# Side-chain changes in a minibinder against a Paenibacillus regulator

The target was a putative two-component transcriptional regulator of the winged helix family from Paenibacillus, or possibly one domain of it.

Target sequence: MYSSFEQRIKTAAGAGFLPERTGQPNRRMMMVSKNTAGIHEAVTLLMDDGFDVYLSQQLPSREQVTQLAIELLICDLSPQKAAAADAVAAAAQLLVDAGVQASRILFLVAEPTLADCLTAGISAEMLVWPGHAREALLHARRLMRSGASSEASLAQTSEARHVDSGGNAAAANGVRQFKDLDIDLGRMAVYRDNRQLRLTRTEYELLLVLLNADGSVLTRDAITERIWGCAMFGNSNTVDVHIKTLRKKLGDNAIFPKYVATVRGAGYRLADERPGQQPRYSAPASAVSV

Starting binder sequence: MRKTFRIRNSKGQTLIIAVENRKGSGYVVVEVVVDGDDIEVFLRSDPEENLVRLLRLFLSEEDIERNRETIERILEEVEKE

Structure prediction before any mutation:
């Protein structure tokens, strides 16, 4: 009945998009960007990692997502300058309407856009861009792995990603305390005075990462690795934006920290037990005593 | 080497299909331009299957049969090496 040509032309629509019981999933993805030069290094790294990459300047239609069997989408909105949180929300809705799983979408956004999204309570996966192409690759790997088990990975992020020795989730058995905060690990919620603080997932995980470090200074790279499971090369402002919004929601500040202290040139740590302890340099002149 | 092909579909659109086999890098670049839409695809693992998925966005079963010879040449370029 069919010739060799007809068999070669036959394609099972949606096969790579559905969960499969076989061993290796297809790794078809699309990148959407109006600035293709700015994302070309990321495309190269993704191809080297085994992704088949479709590059477009337009958001895909439902037909495109289905026919191309797109499993992951990276949407570059970093050139957007105005109304940026609304643009992210609108794009997320269009992509979900086109059939892309929300857990399989990564937005590349300018730093102010990320801050606006976090303030507005937008929960999309976002990465500050321009940035390091390898970071985009590592996020792509994470989203491909975790899309089927997102709730389990949330509950275990501090434990699973840092599991060399450190079972704090099991030891805490659902609740940890820090100063006037109660951290409910099972609900992934933080309370103060019995009222829930409305933290994003990343802000919650950031607080846990600092708590698990038990006062040690964590670099941006260490924080990124623990929250997103990836090693970074160089500066990413994504961590700084999340710290700033976490501080705002905690009613904290960098000068007289109650919860989160900045260590200039090194990273972040939990603030000391006593409010108003001076984290600033007023400094090493007093240290000259010995 | 980059090679260009043209296919007219039943919607009256002209597909401009460019294929560049990147021998030293282990992948093939395919670009399809239709009415100002430009999709560029970097094919590594299943280049024939992924090309066919891309073509089916624009070509019906009738279009594929009508253009069999051209499509066979495109598939040959994608599988070259």
């Amino acid at each position: 009945m069919y010739s060799s040509f007809e068999q070669r032309i036959k394609t099972a629509a949606g096969a790579g998009f559905l969960p499969e019981r076989t061993g290796q999933p297809n790794r078809r993805m699309m990148m959407v960007s109006k600035n293709t030069a700015g994302i070309h290094e990321a495309v190269t790294l993704l191809m080297d990692d085994g992704f088949d990459v479709y590059l477009s300047q337009q958001l895909p239609s439902r037909e495109q997502v289905t026919q191309l069997a797109i499993e992951l989408l990276i949407c570059d909105l970093s050139p957007q300058k105005a109304a940026a949180a609304d643009a992210v929300a609108a794009a997320a809705q269009l992509l979900v309407d086109a059939g892309v799983q929300a857990s399989r979408i990564l937005f590349l956004v300018a730093e102010p856009t990320l801050a606006d999204c976090l303030t507005a309570g937008i929960s999309a996966e976002m990465l500050v861009w321009p940035g390091h192409a390898r970071e985009a690759l590592l996020h792509a790997r994470r989203l491909m792995r975790s899309g089927a088990s997102s709730e389990a990975s949330l509950a275990q992020t501090s434990e699973a990603r840092h599991v060399d020795s450190g079972g704090n989730a099991a030891a805490a058995n659902g609740v940890r305390q820090f100063k006037d905060l109660d951290i409910d690990l099972g609900r992934m919620a933080v309370y103060r005075d019995n009222r829930q603080l409305r933290l994003t997932r990343t802000e919650y995980e950031l607080l846990l990462v600092l708590l698990n470090a038990d006062g040690s200074v964590l670099t941006r790279d260490a924080i990124t690795e623990r929250i997103w499971g990836c090693a970074m090369f160089g500066n990413s402002n994504t961590v700084d934006v999340h710290i700033k919004t976490l501080r705002k929601k905690l009613g904290d500040n960098a000068i007289f920290p109650k919860y989160v202290a900045t260590v200039r040139g090194a990273g972040y740590r939990l603030a000391d037990e006593r409010p108003g302890q001076q984290p600033r340099y007023s400094a090493p002149a007093s240290a000259v005593s010995v | 080497m980059r090679k260009t092909f043209r296919i007219r579909n039943s919607k009256g659109q002209t597909l401009i299909i460019a294929v560049e086999n990147r021998k030293g890098s282990g992948y093939v670049v395919v670009e399809v331009v239709v009415d100002g839409d430009d999709i560029e695809v970097f094919l590594r693992s299943d280049p024939e299957e992924n090309l066919v998925r891309l073509l089916r966005l624009f070509l019906s079963e009738e279009d594929i049969e009508r253009n069999r010879e051209t499509i066979e040449r495109i598939l040959e370029e994608v599988e070259k090496e």

All structures and binding effects described here were predicted by computer, and none was measured in an experiment.

## The binder's first helix and its surroundings

Round 1 tested L57M in the binder's first helix, where the leucine rested against target E63, Q64, Q67 and L68. The change was predicted to be harmful, so the starting design remained the template, the best design so far and the basis for further changes. No reliable pose emerged. Branched leucine may fit this helical surface better than the longer, more flexible methionine.

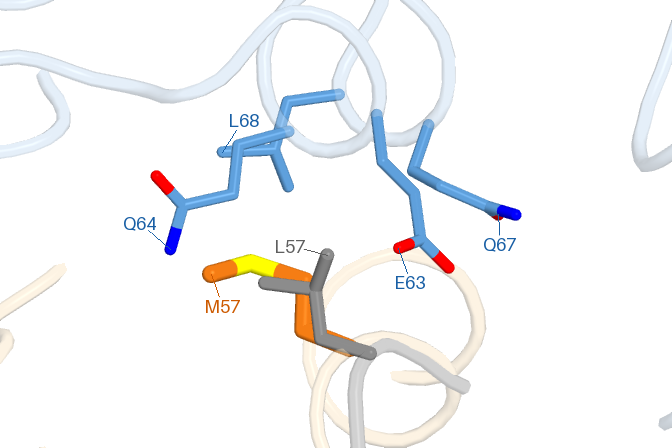
L57M is shown with the old side chain in gray, the new one in orange, and target E63, Q64, Q67 and L68 in blue. These views use one predicted model apiece and draw its polar contacts as dashes; some don't hold up in repeat predictions, and the text doesn't count them.

Round 2 made R53N in the same helix. The arginine lay against target L68 and the similarly charged R28, and hydrogen-bonded to the backbone of target Q67. Predicted binding was essentially unchanged, and the template stayed. N53 made a backbone hydrogen bond to Q67 but gave up the packing, and binder R56 also lost touch with Q67. Relief from charge repulsion may have offset those losses.

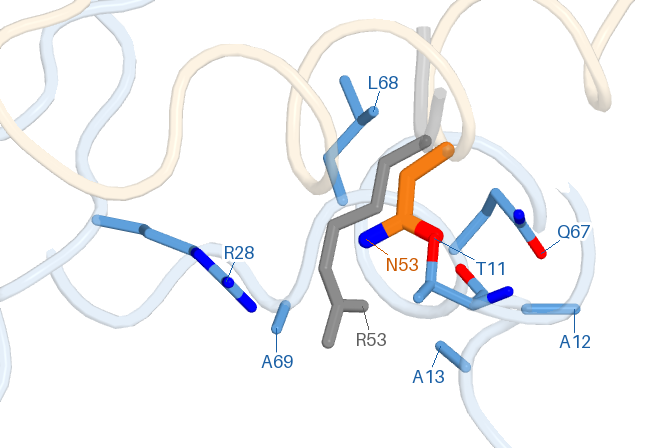
R53N is shown near target R28, Q67 and L68.

Round 3 combined F42R+E49W+R53F. F42, on the binder's fourth strand, packed against target V43, M47 and L55 and shared a backbone hydrogen bond with target V53. E49, in the first helix, formed a salt bridge with target R28, beside binder R53. The set was predicted to impair binding and was dropped. The pose was uncertain. Losing the salt bridge or putting a charge on a hydrophobic patch could each have contributed.

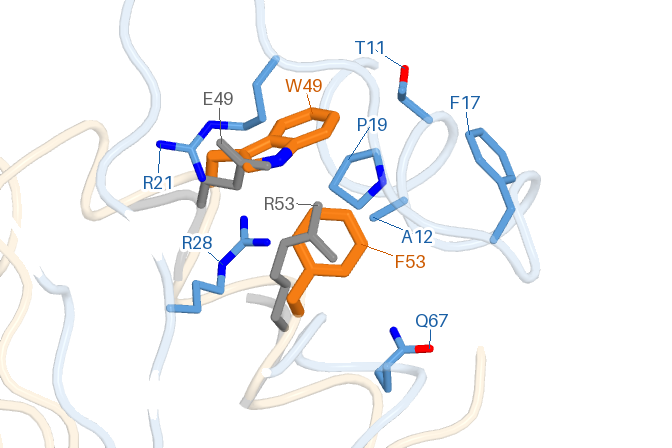
R53F and E49W are shown near target F17, P19, R28 and Q67.

Round 4 tried R56K, at a first-helix arginine that touched target Q67 and hydrogen-bonded to the backbone of target I9. It was predicted to be harmless but brought no advantage and was not kept. Lysine preserved both interactions and also packed against target I9 and A13, suggesting that either long, positive side chain could serve.

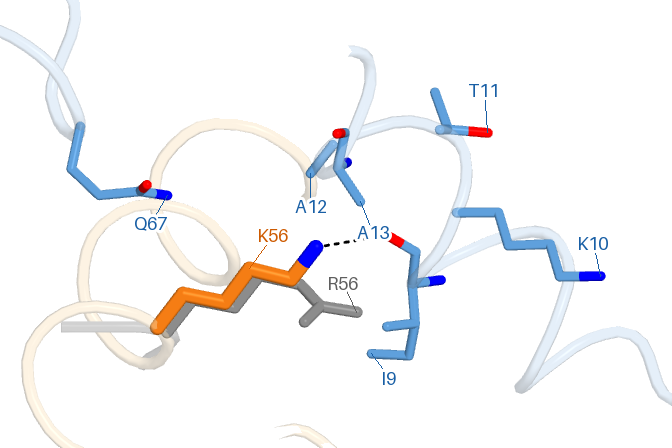
R56K is shown near target I9, A13 and Q67.

Round 5 brought L43F+N50D+R53V. L43, on the fourth strand, grazed target D52. N50, in the first helix, hydrogen-bonded to target R28 and D52 and, through its backbone, to target Y54, while R53 lay against target R28 and L68. Predicted binding was greatly reduced, and the template stood. No dependable pose was found. Aspartate cannot donate hydrogen bonds as asparagine's amide does and might repel D52, although the other changes could share the blame.

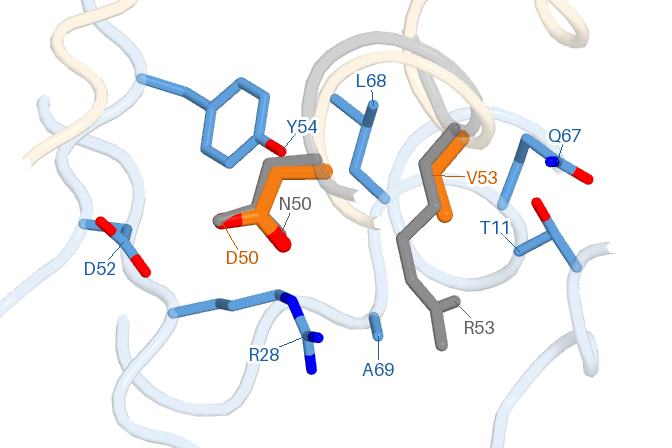
R53V and N50D are laid onto the template's pose near target R28, D52, Y54 and L68.

Round 6 joined E48D+R53K+I64P. E48, in the first helix, formed a salt bridge with target R8, R53 reached the backbone of target Q67, and I64, in the second helix, covered target F5 and I9. The combination was predicted to be very harmful and was discarded. It could not be placed reliably. Proline may have distorted the helix, and the shorter aspartate may have fallen short of R8.

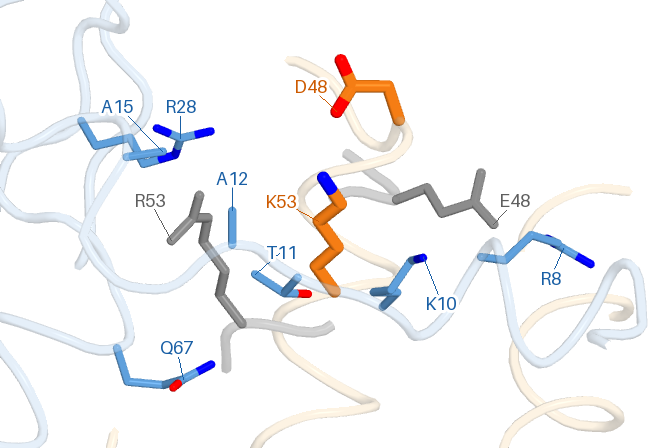
R53K and E48D are laid onto the template's pose near target R8, R28 and Q67.

Round 7 tested Y27R+L57R+R68M. Y27, on the third strand, touched target M47, and L57 sat against the target helix carrying Q67 and L68. R68, in the second helix, packed on target F5 and paired with target E6. These changes were predicted to impair binding severely and were set aside. The pose was again uncertain. Given round 1, losing L57 was a plausible cause, though it was not isolated here.

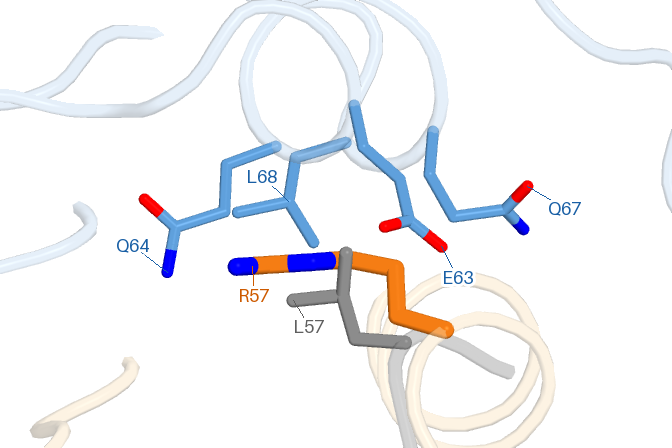
L57R is laid onto the template's pose near target E63, Q64, Q67 and L68.

## The second helix, the pairing strand and target Y54

Round 8 made L75M in the second helix, where leucine touched target R8. Predicted binding was unchanged, so the template was retained. Methionine reached target F5 as well as R8, but the added contact apparently mattered little.

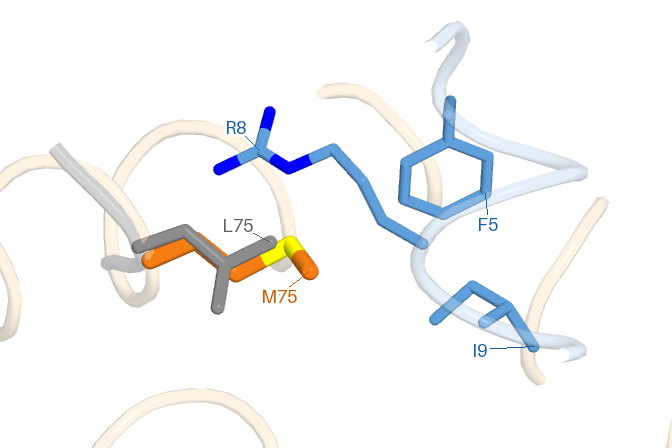
L75M is shown near target F5, R8 and I9.

Round 9 combined D38Q+F42K+R68Q. D38, on the fourth strand, only brushed target L55 and S56. F42 covered target V43, M47 and L55, and R68 met target F5 and E6. The set was predicted to be harmless, without a gain, and was not adopted. Q38 grazed L55, while K42 kept V43, M47 and the backbone bond to target V53 but lost L55. Q68 held F5 without the salt bridge, and binder N50 gained a hydrogen bond to target Y54. Lysine's hydrocarbon stem may have partly replaced the ring.

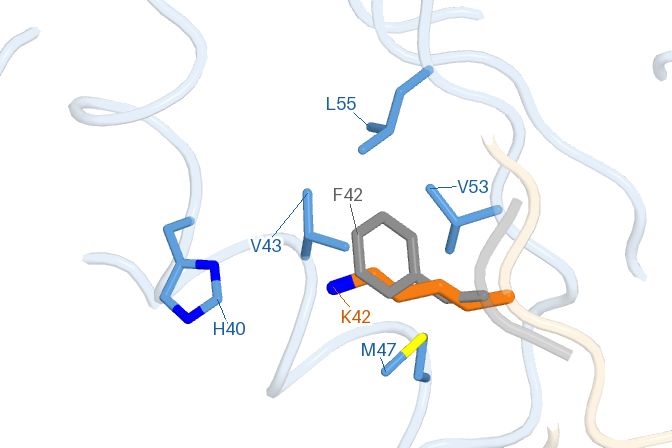
F42K is shown near target V43, M47, V53 and L55.

Round 10 tried L54H at a first-helix leucine that packed against target L68. Predicted binding stayed about level, and the change was left behind. The histidine lay against target Y54 instead, so one contact may simply have compensated for the other.

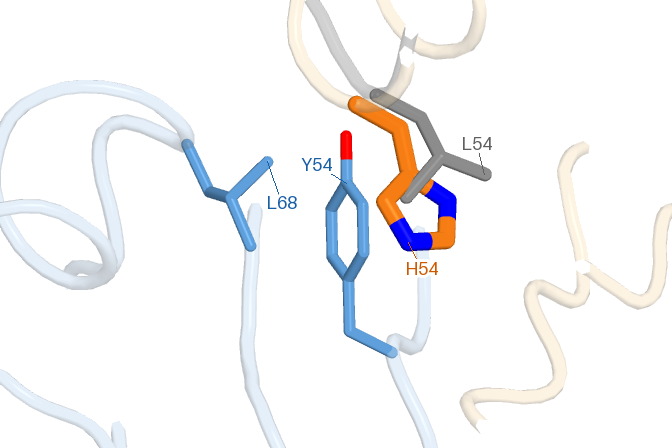
L54H is shown near target Y54 and L68.

Round 11 brought D38A+F42H+L75M. D38 skimmed target L55 and S56, F42 lay on the hydrophobic patch around target M47, and L75 touched target R8. Predicted binding was improved, and this design became the template. A38 remained peripheral, H42 kept the phenylalanine's contacts, and M75 touched target R8 and I9. Binder E40 also gained packing against L55. Since L75M alone had been neutral, the strand changes probably contributed, but their effects could not be separated.

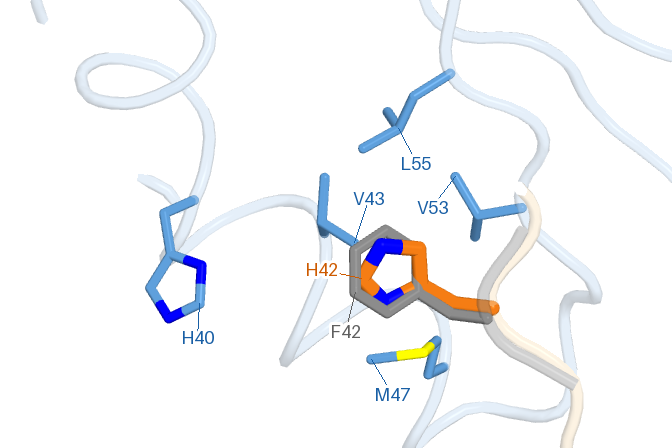
F42H is shown near target V43, M47, V53 and L55.

## Around target R28, D52 and Y54

Round 12 tested V41Y+N50S+R53E. V41, on the fourth strand, packed against target Y54. N50 hydrogen-bonded to target R28, D52 and Y54, and R53 contacted target R28, Q67 and L68. Predicted binding was sharply reduced, so the round 11 template stayed. No trustworthy pose emerged. Serine may have been too short for asparagine's network, or tyrosine too bulky, and any attraction between E53 and R28 did not rescue the set.

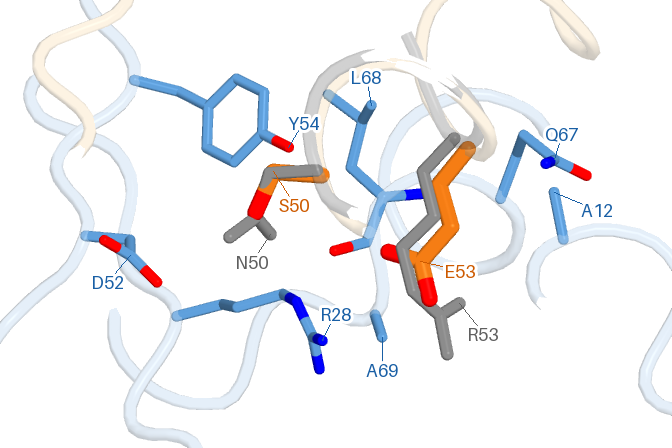
R53E and N50S are laid onto the template's pose near target R28, D52, Y54 and Q67.

Round 13 joined D37E+V52L+R53F. D37, on the fourth strand, grazed target Q58. V52, in the first helix, touched target A12, and R53 bonded to the backbone of target Q67. The set was predicted to be harmful and was rejected. E37 packed on Q58, L52 on target R8, I9 and A12, and F53 on target L18, P19 and R28. However, the bonds to Q67 vanished, and binder R44, L54 and L57 lost contacts with target M47, L68 and E63, respectively. The larger side chains may have shifted the binder.

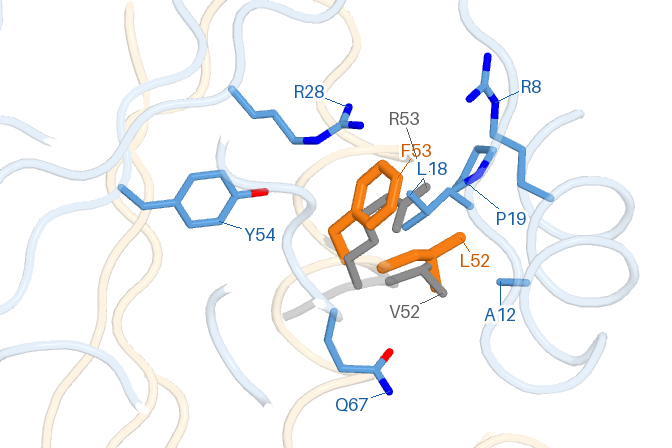
R53F and V52L are shown near target R8, A12, L18, P19 and R28.

Round 14 made V41S, at the strand valine resting on target Y54. The change was predicted to be harmless, and the template was left as it was. Serine still touched Y54, and binder I39 and L43 now packed there too, perhaps making up for the smaller side chain.

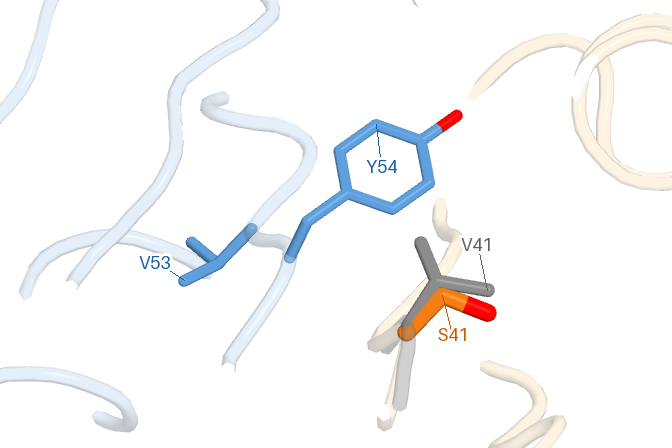
V41S is shown near target V53 and Y54.

Round 15 combined S45D+R56F+I64G. S45, in the loop after the fourth strand, hydrogen-bonded to target D52 through both backbone and side chain. R56 touched target A13, and I64 covered target F5 and I9. The combination was predicted to be highly harmful and was dropped. With the pose uncertain, possible causes included repulsion between binder D45 and target D52, and glycine removing packing while loosening the helix.

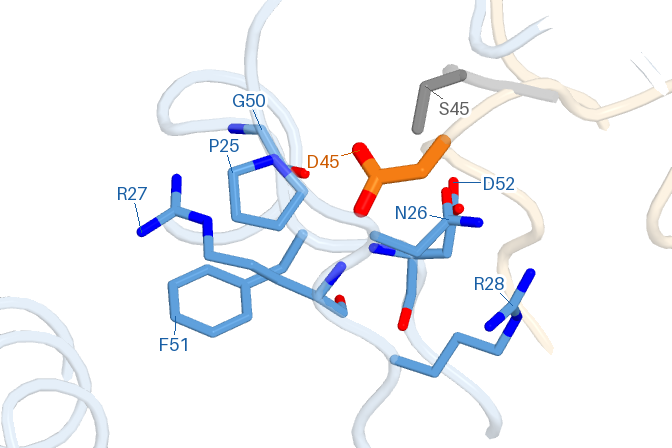
S45D is laid onto the template's pose near target R28, G50, F51 and D52.

Round 16 tried L43S, where the strand leucine now packed against target D52. Predicted binding was greatly improved, and the variant became the template. Serine only brushed D52 and made no new hydrogen bond to the target, so the contacts alone did not explain the gain. A small polar residue may suit the carboxylate's surroundings better than a bulky hydrophobic one, which would also fit the loss seen with the set containing L43F.

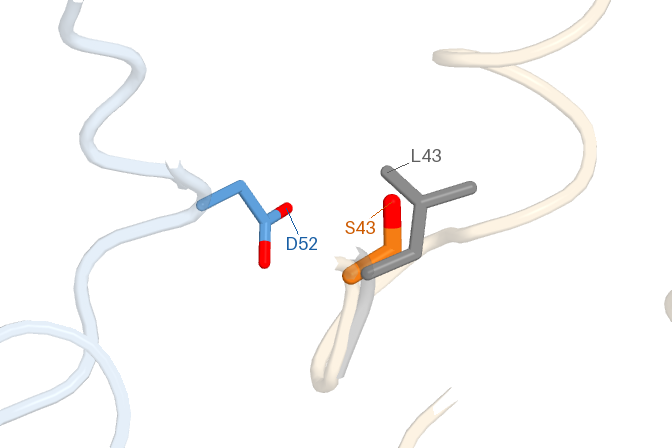
L43S is shown beside target D52.

## The second helix at target F5

Round 17 tested E72D, at a second-helix glutamate that packed against target F5. Predicted binding was about the same, and the change was not taken up. The shorter aspartate only grazed F5 and target R8. Binder E48 and M75 lost their salt bridge and packing with R8, respectively, and binder R56 lost its hydrogen bond to target I9. The contacts did not explain why these losses cost so little.

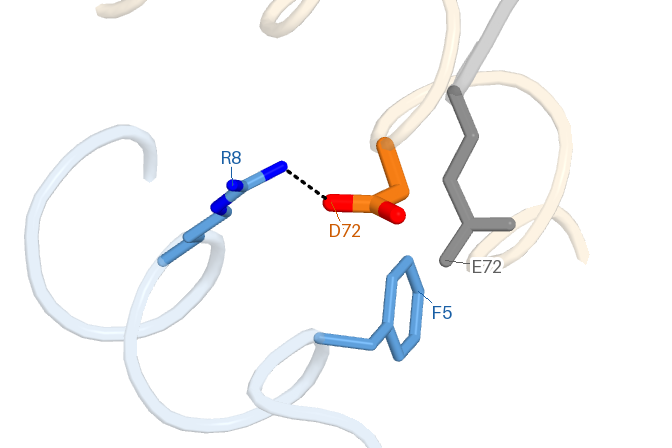
E72D is shown near target F5 and R8.

## What the target wants from a binder

The best design came from round 16 and carried D38A+F42H+L43S+L75M. Its predicted binding was greatly improved over the start, and its interface was modelled with confidence.

Final binder sequence: MRKTFRIRNSKGQTLIIAVENRKGSGYVVVEVVVDGDAIEVHSRSDPEENLVRLLRLFLSEEDIERNRETIERIMEEVEKE

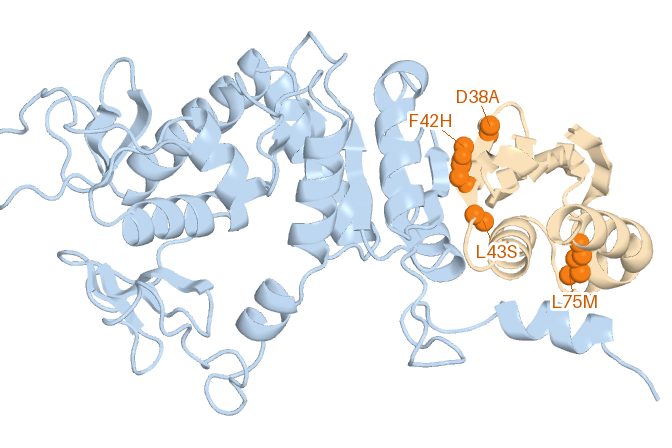
The whole final complex is shown with the target in pale blue, the binder in pale orange, and the side chains that differ from the start as orange spheres.

The predictions favor a binder strand that pairs through the backbones of positions 40 and 42 with target L55 and V53. Position 42 should also cover target M47 and L55, as histidine did. Near target D52, they favor a small polar serine at 43, the only single change with a predicted gain, along with the hydrogen bonds from binder R44, S45 and N50.

On the binder's helices, they favor leucine at 57 against target Q67 and L68, and hydrophobic side chains at 64 and 71 against target F5. Glutamates at 48 and 49 complement target R8 and R28. Binder positions 41, 53, 54, 56, 72 and 75 each tolerated a substitution, so they appear to offer more freedom.

The predictions argue most directly against methionine at binder position 57 and leucine at 43. More tentatively, because the evidence came from combined changes, they disfavor aspartate at 45 or 50 near target D52, serine at 50, phenylalanine at 43 or 53, and proline or glycine at 64.